Client: The target is the putative Se/S carrier protein-like domain-containing protein from Denitrobacterium detoxificans.

Target sequence: MRLFSGKTETALVVAFDSTASAFAFSDAAGPAGIEGRLVPTPRSLSAGCGMAWRGAPASRESVESLLAAEGIDDARIALLQLK

Starting nanobody, numbered sequentially: DVQLVESGGGLVQAGGSLRVSCAASGRTSSIYAMGWFRQAPGKEREFVAAIMLSSGTTYYADSVKGRFTISRDSAKNTVYLQMNSLKPEDTAVYYCAAFVLIGGTKKSGRRYEDYWGQGTQVTVSS

Predicted complex (target, then binder):
Amino acid sequence: MRLFSGKTETALVVAFDSTASAFAFSDAAGPAGIEGRLVPTPRSLSAGCGMAWRGAPASRESVESLLAAEGIDDARIALLQLK
Amino acid sequence: DVQLVESGGGLVQAGGSLRVSCAASGRTSSIYAMGWFRQAPGKEREFVAAIMLSSGTTYYADSVKGRFTISRDSAKNTVYLQMNSLKPEDTAVYYCAAFVLIGGTKKSGRRYEDYWGQGTQVTVSS
């Protein structure tokens, strides 16, 4: 019998230096059709404002394009294993 | 610029409720979101809740979902955090934040700035 083993998945994470940038990105992502949500910054990326955005790895190019379109230049993108 | 004034903190028993308020003044037309963060002694400041002022969309930390509600009074540039079913772990200084977009259009000149209040102490006794 398989017991609960704590599953993780690869996620695209965008960290921000300012909280304003994190909320601006998240607000723009929905209308742009980019699925994801704001999360507390994972401890492996504990720099910055304490807020990050989490989405699918396949969204990387769309995320980069949206950051540029919104003029957000304080973001860093990483692939992380998260629960 | 933007000035933020928190109020409503205090001492409350576990299981109780408390409402904190944050009033914004100054260049309030530049604010696109407001929210609450908290910091307990010896810990990092952590996100609690936020509201986007144009859409009304709300965001919550997992630790407070179902217990805390953020709301706004657009006529007064004020946001509220209703905190129900309080736990000793919710003890912290609660800071109001305003998230401001300054400058130009979508292509250039945009700057994103955070403004913070002085904080209000919330203490939950067991």

Consultant: All structures and changes in binding here are computed, and none is confirmed by measurement.

Client: Would F99L with D114N be expected to raise or lower binding relative to the starting design?

Consultant: Lower it, most likely. In the binder's CDR3, F99 rests against target T19, A20 and F23, while D114 hydrogen-bonds to the backbone of T19 and A20. Leucine offers less surface and asparagine removes the charge. The variant has no reliable pose, so either could be responsible.

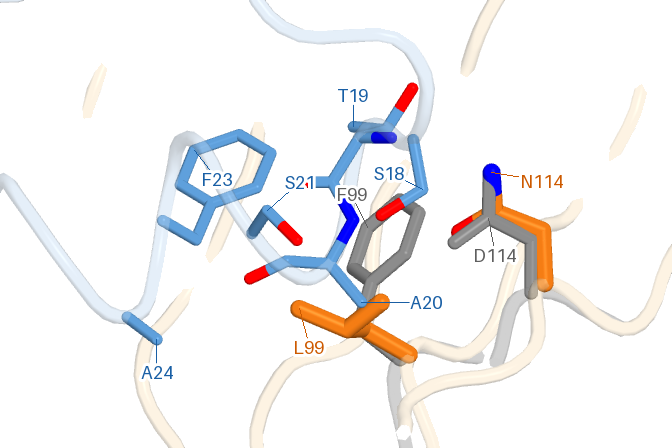
F99L and D114N overlaid on the earlier pose near target T19, A20 and F23, with old side chains gray, new ones orange and target residues blue. Dashes in these pictures mark polar contacts in a single prediction; only those that persist from model to model count as bonds in the text.

Client: How does A50D with V100I compare with the running best?

Consultant: It is predicted to fall short. The binder's A50, in CDR2, touches target F23, whereas V100 only grazes target A20. The new arrangement is uncertain, but burying a charge against a phenyl ring is plausibly costly.

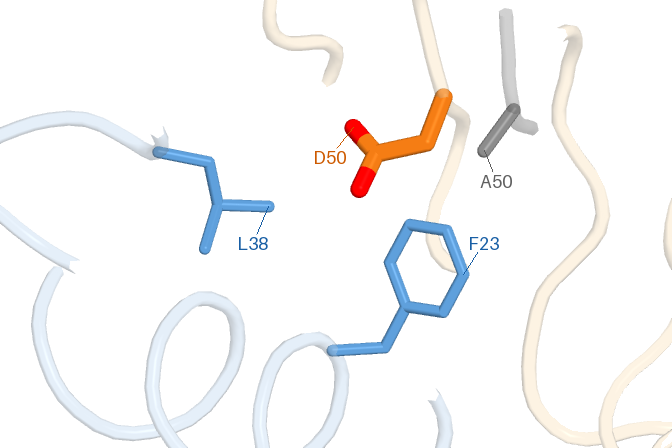
A50D beside target F23 and L38.

Client: Do A50T and F99Q cost us anything in predicted binding?

Consultant: Yes, a loss is predicted. Both binder positions originally meet target F23 with nonpolar side chains. Adding polar groups may spoil that greasy pocket, though no dependable pose shows how.

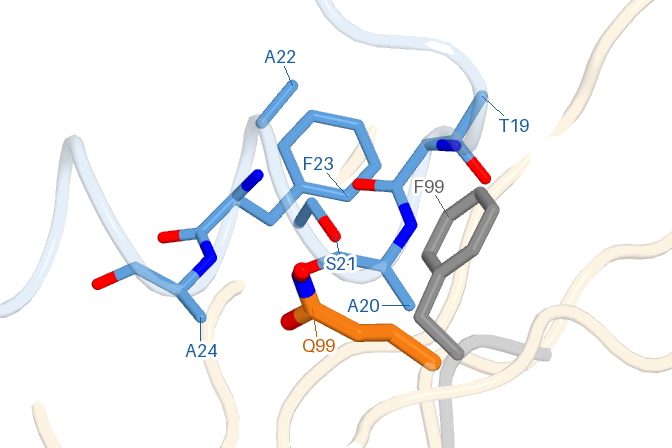
F99Q near target T19, A20 and F23.

Client: Is the S55T, R110L variant expected to bind less or more avidly?

Consultant: Less avidly, by prediction. The binder's S55 hardly reaches target D27, but R110 forms a salt bridge with target E70 and hydrogen-bonds to its backbone. Leucine's side chain can do neither, making it the likelier culprit, although the new contacts are unresolved.

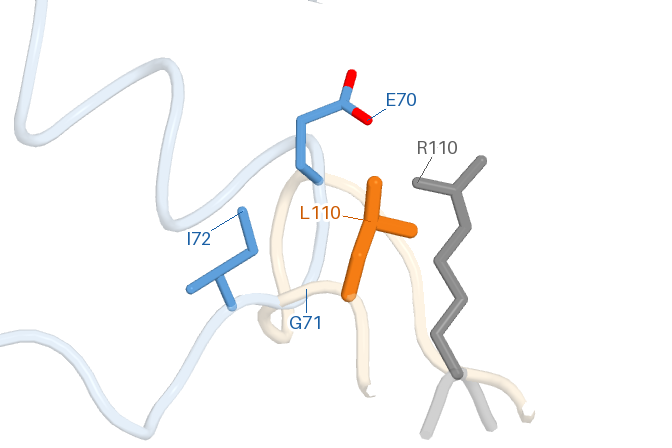
R110L overlaid on the earlier pose near target E70, G71 and I72.

Client: Tell me whether A50G with Y59F affects computed binding.

Consultant: It seems to: predicted binding weakens. The binder's Y59, in CDR2, lies against target F23 and L38 and hydrogen-bonds to S26. Phenylalanine lacks its hydroxyl, and glycine removes the methyl that meets target F23. Either loss could matter, and the variant cannot be placed with confidence.

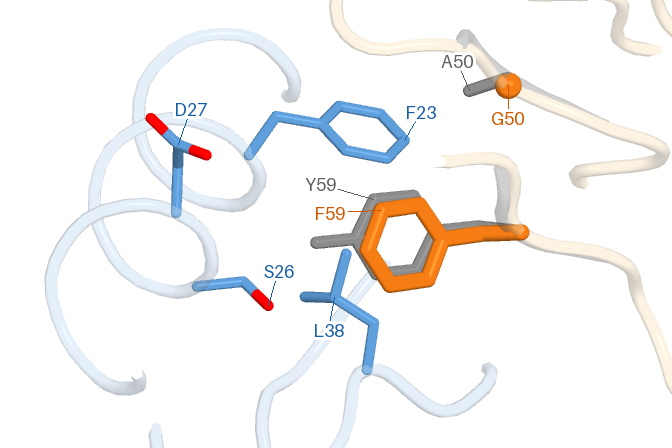
Y59F and A50G overlaid on the earlier pose near target F23, S26, D27 and L38.

Client: Would M52N with D114H be expected to raise or lower binding?

Consultant: Lower it, most likely. The binder's M52 leans on target F23 and D27, and asparagine is shorter and more polar. Histidine would also alter how position 114 meets the target backbone at T19 and A20. With no trustworthy pose, the cause stays open.

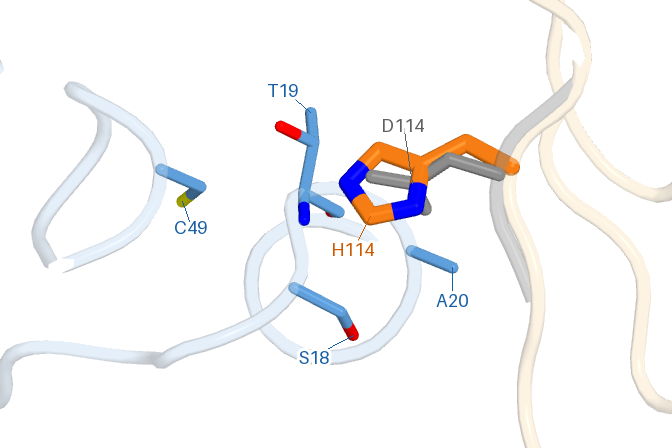
D114H overlaid on the earlier pose near target S18, T19 and A20.

Client: How does Y32W with Y59H compare with the running best?

Consultant: It is predicted to match it closely, so it is not kept. The binder's Y32, in CDR1, covers target A20, F23 and A24 and hydrogen-bonds to the A20 backbone. Both replacements retain an aromatic ring and a hydrogen-bonding group, which may explain the tolerance, though their placement is uncertain.

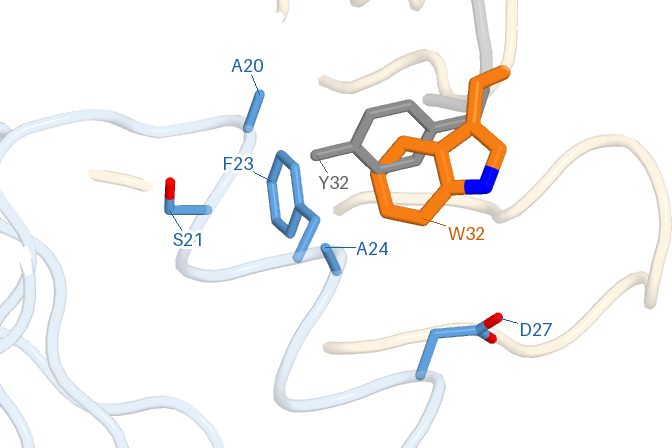
Y32W near target A20, F23, A24 and D27.

Client: Do R110Y and D114V cost us anything?

Consultant: Yes, binding is expected to drop. Tyrosine cannot form the salt bridge to target E70, and valine's side chain cannot hydrogen-bond to the target backbone at T19 and A20. That is inference from the old contacts, since no convincing pose emerges.

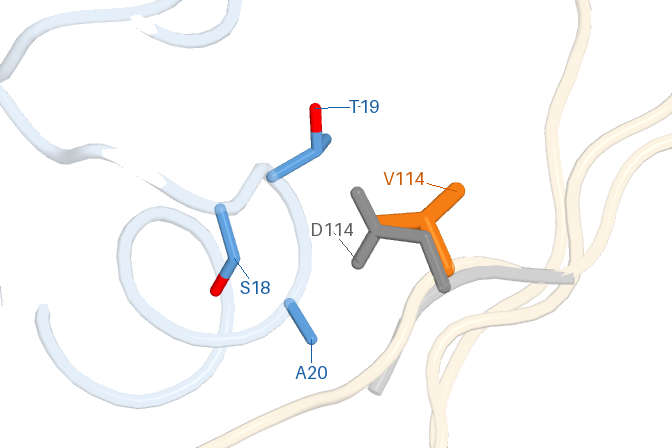
D114V overlaid on the earlier pose near target S18, T19 and A20.

Client: Is the Y59S, D114S variant predicted to bind less or more avidly?

Consultant: Less avidly, in the prediction. Serine at binder position 59 keeps a hydroxyl but is probably too short to cover target F23 and L38. Position 114 also shrinks, beside target T19, and the unsettled pose cannot separate the effects.

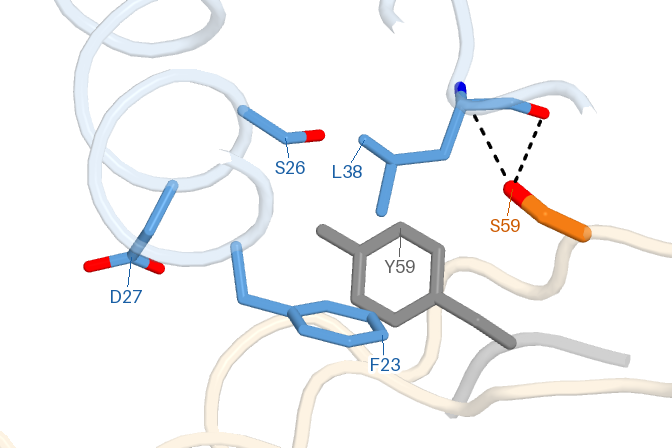
Y59S near target F23, S26, D27 and L38.

Client: Tell me whether Y32M with Y112Q affects modelled binding.

Consultant: It appears to weaken predicted binding. The binder's Y112, in CDR3, nestles among target A20, S21, A24 and I72 and hydrogen-bonds to the E70 backbone. Both mutations trade rings around target A20 and A24 for flexible chains, which may fit less snugly, though the geometry is unclear.

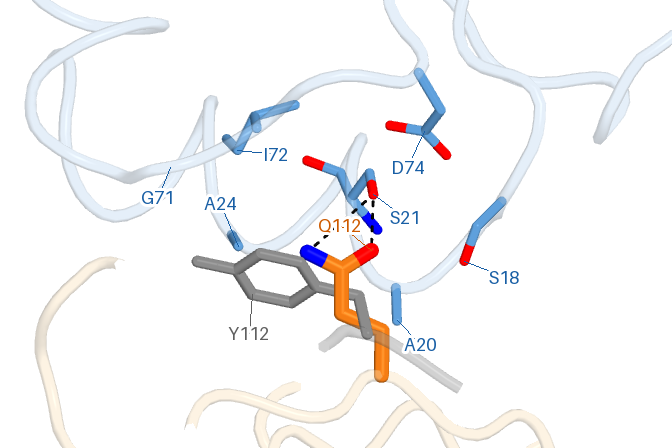
Y112Q near target A20, S21, A24 and I72.

Client: Is Y59V with R110Y predicted to raise or lower binding?

Consultant: Lower it, most likely. The binder gives up both the ring lying on target F23 and L38 and the charge paired with target E70. No firm pose shows which matters more.

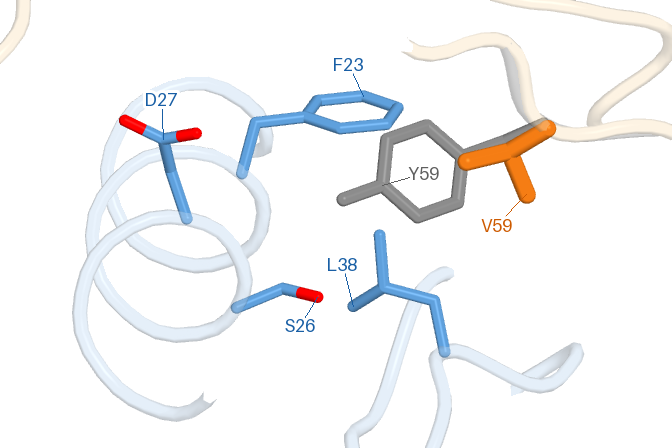
Y59V overlaid on the earlier pose near target F23, S26, D27 and L38.

Client: How does Y59G with Y112K compare?

Consultant: It is expected to fall short, leaving the starting design as the running best. Glycine removes the side chain facing target F23 and L38, while lysine brings a charge to the largely nonpolar patch at target A20 and I72. Both look unfavorable, but the modelled arrangement is unreliable.

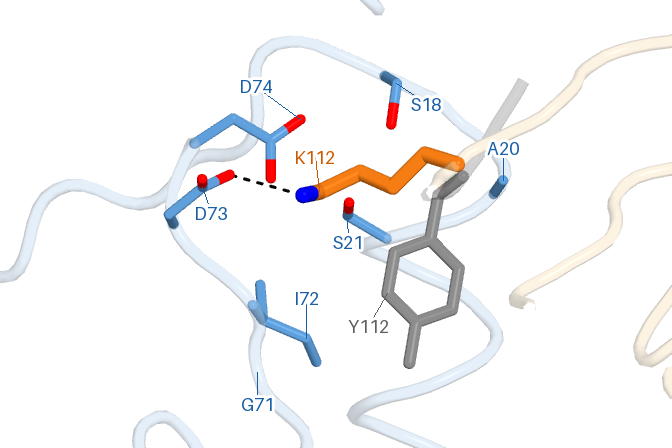
Y112K near target A20, S21 and I72.

Client: Do M52I and Y112F cost us anything?

Consultant: No, they bring a large predicted gain, and both enter the running best. The binder's I52 only brushes target F23 and D27, where methionine made firmer contact. F112 keeps a ring against target A20 but gives up the tyrosine's other contacts, including its hydrogen bond.

Elsewhere, binder Y59 gains a hydrogen bond to the target's D27 backbone, and R110 pairs backbone to backbone with target G71. Binder Y32 leaves target A20, and D114 loses its bond to target T19. The binder may settle differently, but these contacts don't readily explain so large a gain, and neither mutation can be credited alone.

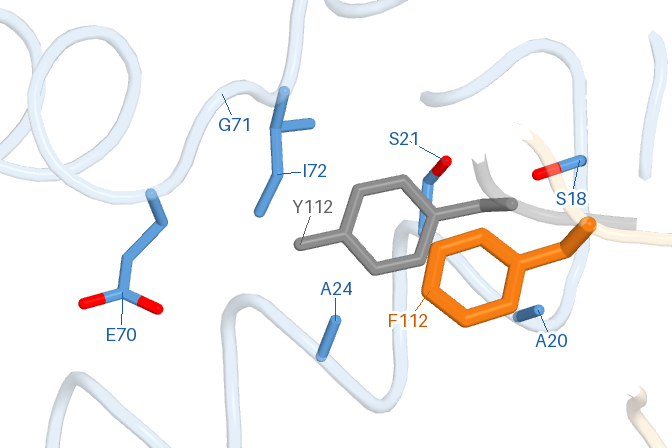
Y112F near target A20, A24, E70 and I72.

Client: With Y59W and D114H added, is it expected to bind less or more avidly?

Consultant: About equally avidly, by prediction, so neither is kept. The binder's W59 covers target F23, S26, D27 and L38 as tyrosine does, with a hydrogen bond to S26 replacing the one to the D27 backbone. Binder D114 now scarcely touches target T19, whereas H114 contacts it and hydrogen-bonds to S18. Binder R111 also gains a salt bridge with target D73. Extra contacts evidently need not improve the prediction.

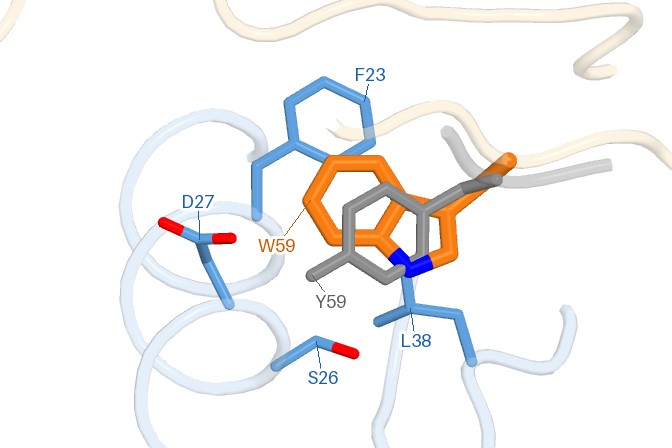
Y59W beside target F23, S26, D27 and L38.

Client: Tell me whether A33V with S55R affects computed binding.

Consultant: It seems to: predicted binding improves, and both join the running best. The binder's A33, in CDR1, makes no steady contact, but the larger valine reaches target F23. In CDR2, R55 forms a salt bridge with target D27, which serine hardly reached, and rests against P31.

Binder Y32 also gains a hydrogen bond to target D27, and framework F37 meets target F23, while binder K106 and R110 lose backbone bonds to target G71. Fuller enclosure of F23 and charge pairing at D27 could each contribute.

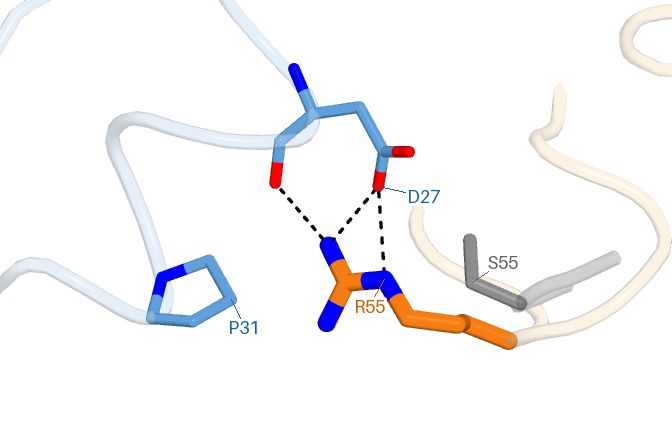
S55R beside target D27 and P31.

Client: Would L53W with R111K be expected to raise or lower binding relative to the running best?

Consultant: Raise it, most likely, and both are kept. Neither binder position, 53 in CDR2 or 111 in CDR3, touches the target steadily before or after, and binder R55 loses its contact with target P31. The contacts don't explain the predicted gain; an effect on loop shape is only a guess.

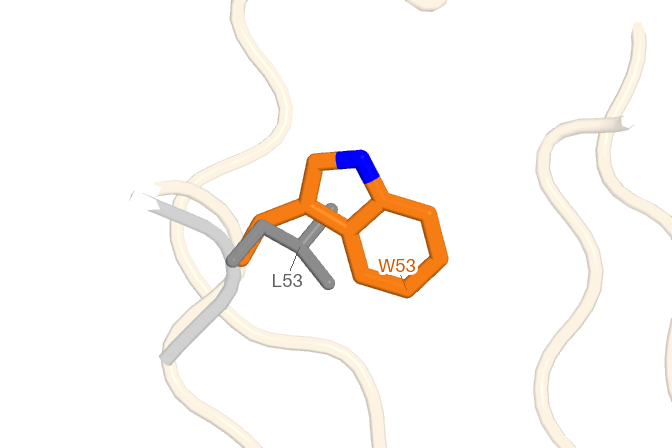
L53W, with no target residue close enough to be drawn.

Client: Which design is best overall?

Consultant: That last one, carrying A33V, M52I, L53W, S55R, R111K and Y112F. It is predicted to bind far better than the starting design, with a confidently modelled interface.

Its sequence is: DVQLVESGGGLVQAGGSLRVSCAASGRTSSIYVMGWFRQAPGKEREFVAAIIWSRGTTYYADSVKGRFTISRDSAKNTVYLQMNSLKPEDTAVYYCAAFVLIGGTKKSGRKFEDYWGQGTQVTVSS

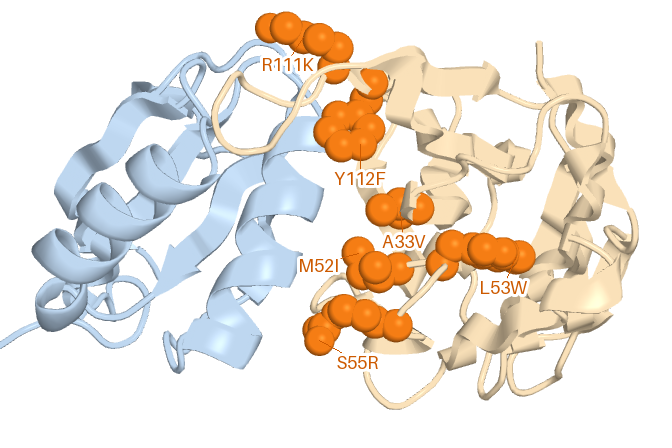
The whole final complex, with the target pale blue, the binder pale orange and side chains that differ from the start as orange spheres.

Client: What does this target want from a binder?

Consultant: The predictions favor a nonpolar cradle for the target helix bearing T19, A20 and F23. Binder V33, A50, F99 and framework F37 and F47 surround target F23, while F112 covers target A20. Binder position 59, by target S26 and L38, seems to suit an aromatic side chain that can hydrogen-bond: tyrosine, histidine or tryptophan.

Around that core, they favor complementary charges: binder R55 with target D27, binder K106 and R110 with target E70, and binder D62 with target R37. Binder Y32 adds a hydrogen bond to target D27, beside which binder I52 sits.

Designs fare worse in the predictions when they put polar or charged side chains at binder positions 50, 52 or 99, remove the ring at 59, 99 or 112, or drop the positive charge at 110. Because every mutation comes paired with another, these are likely preferences, with no single position's effect established.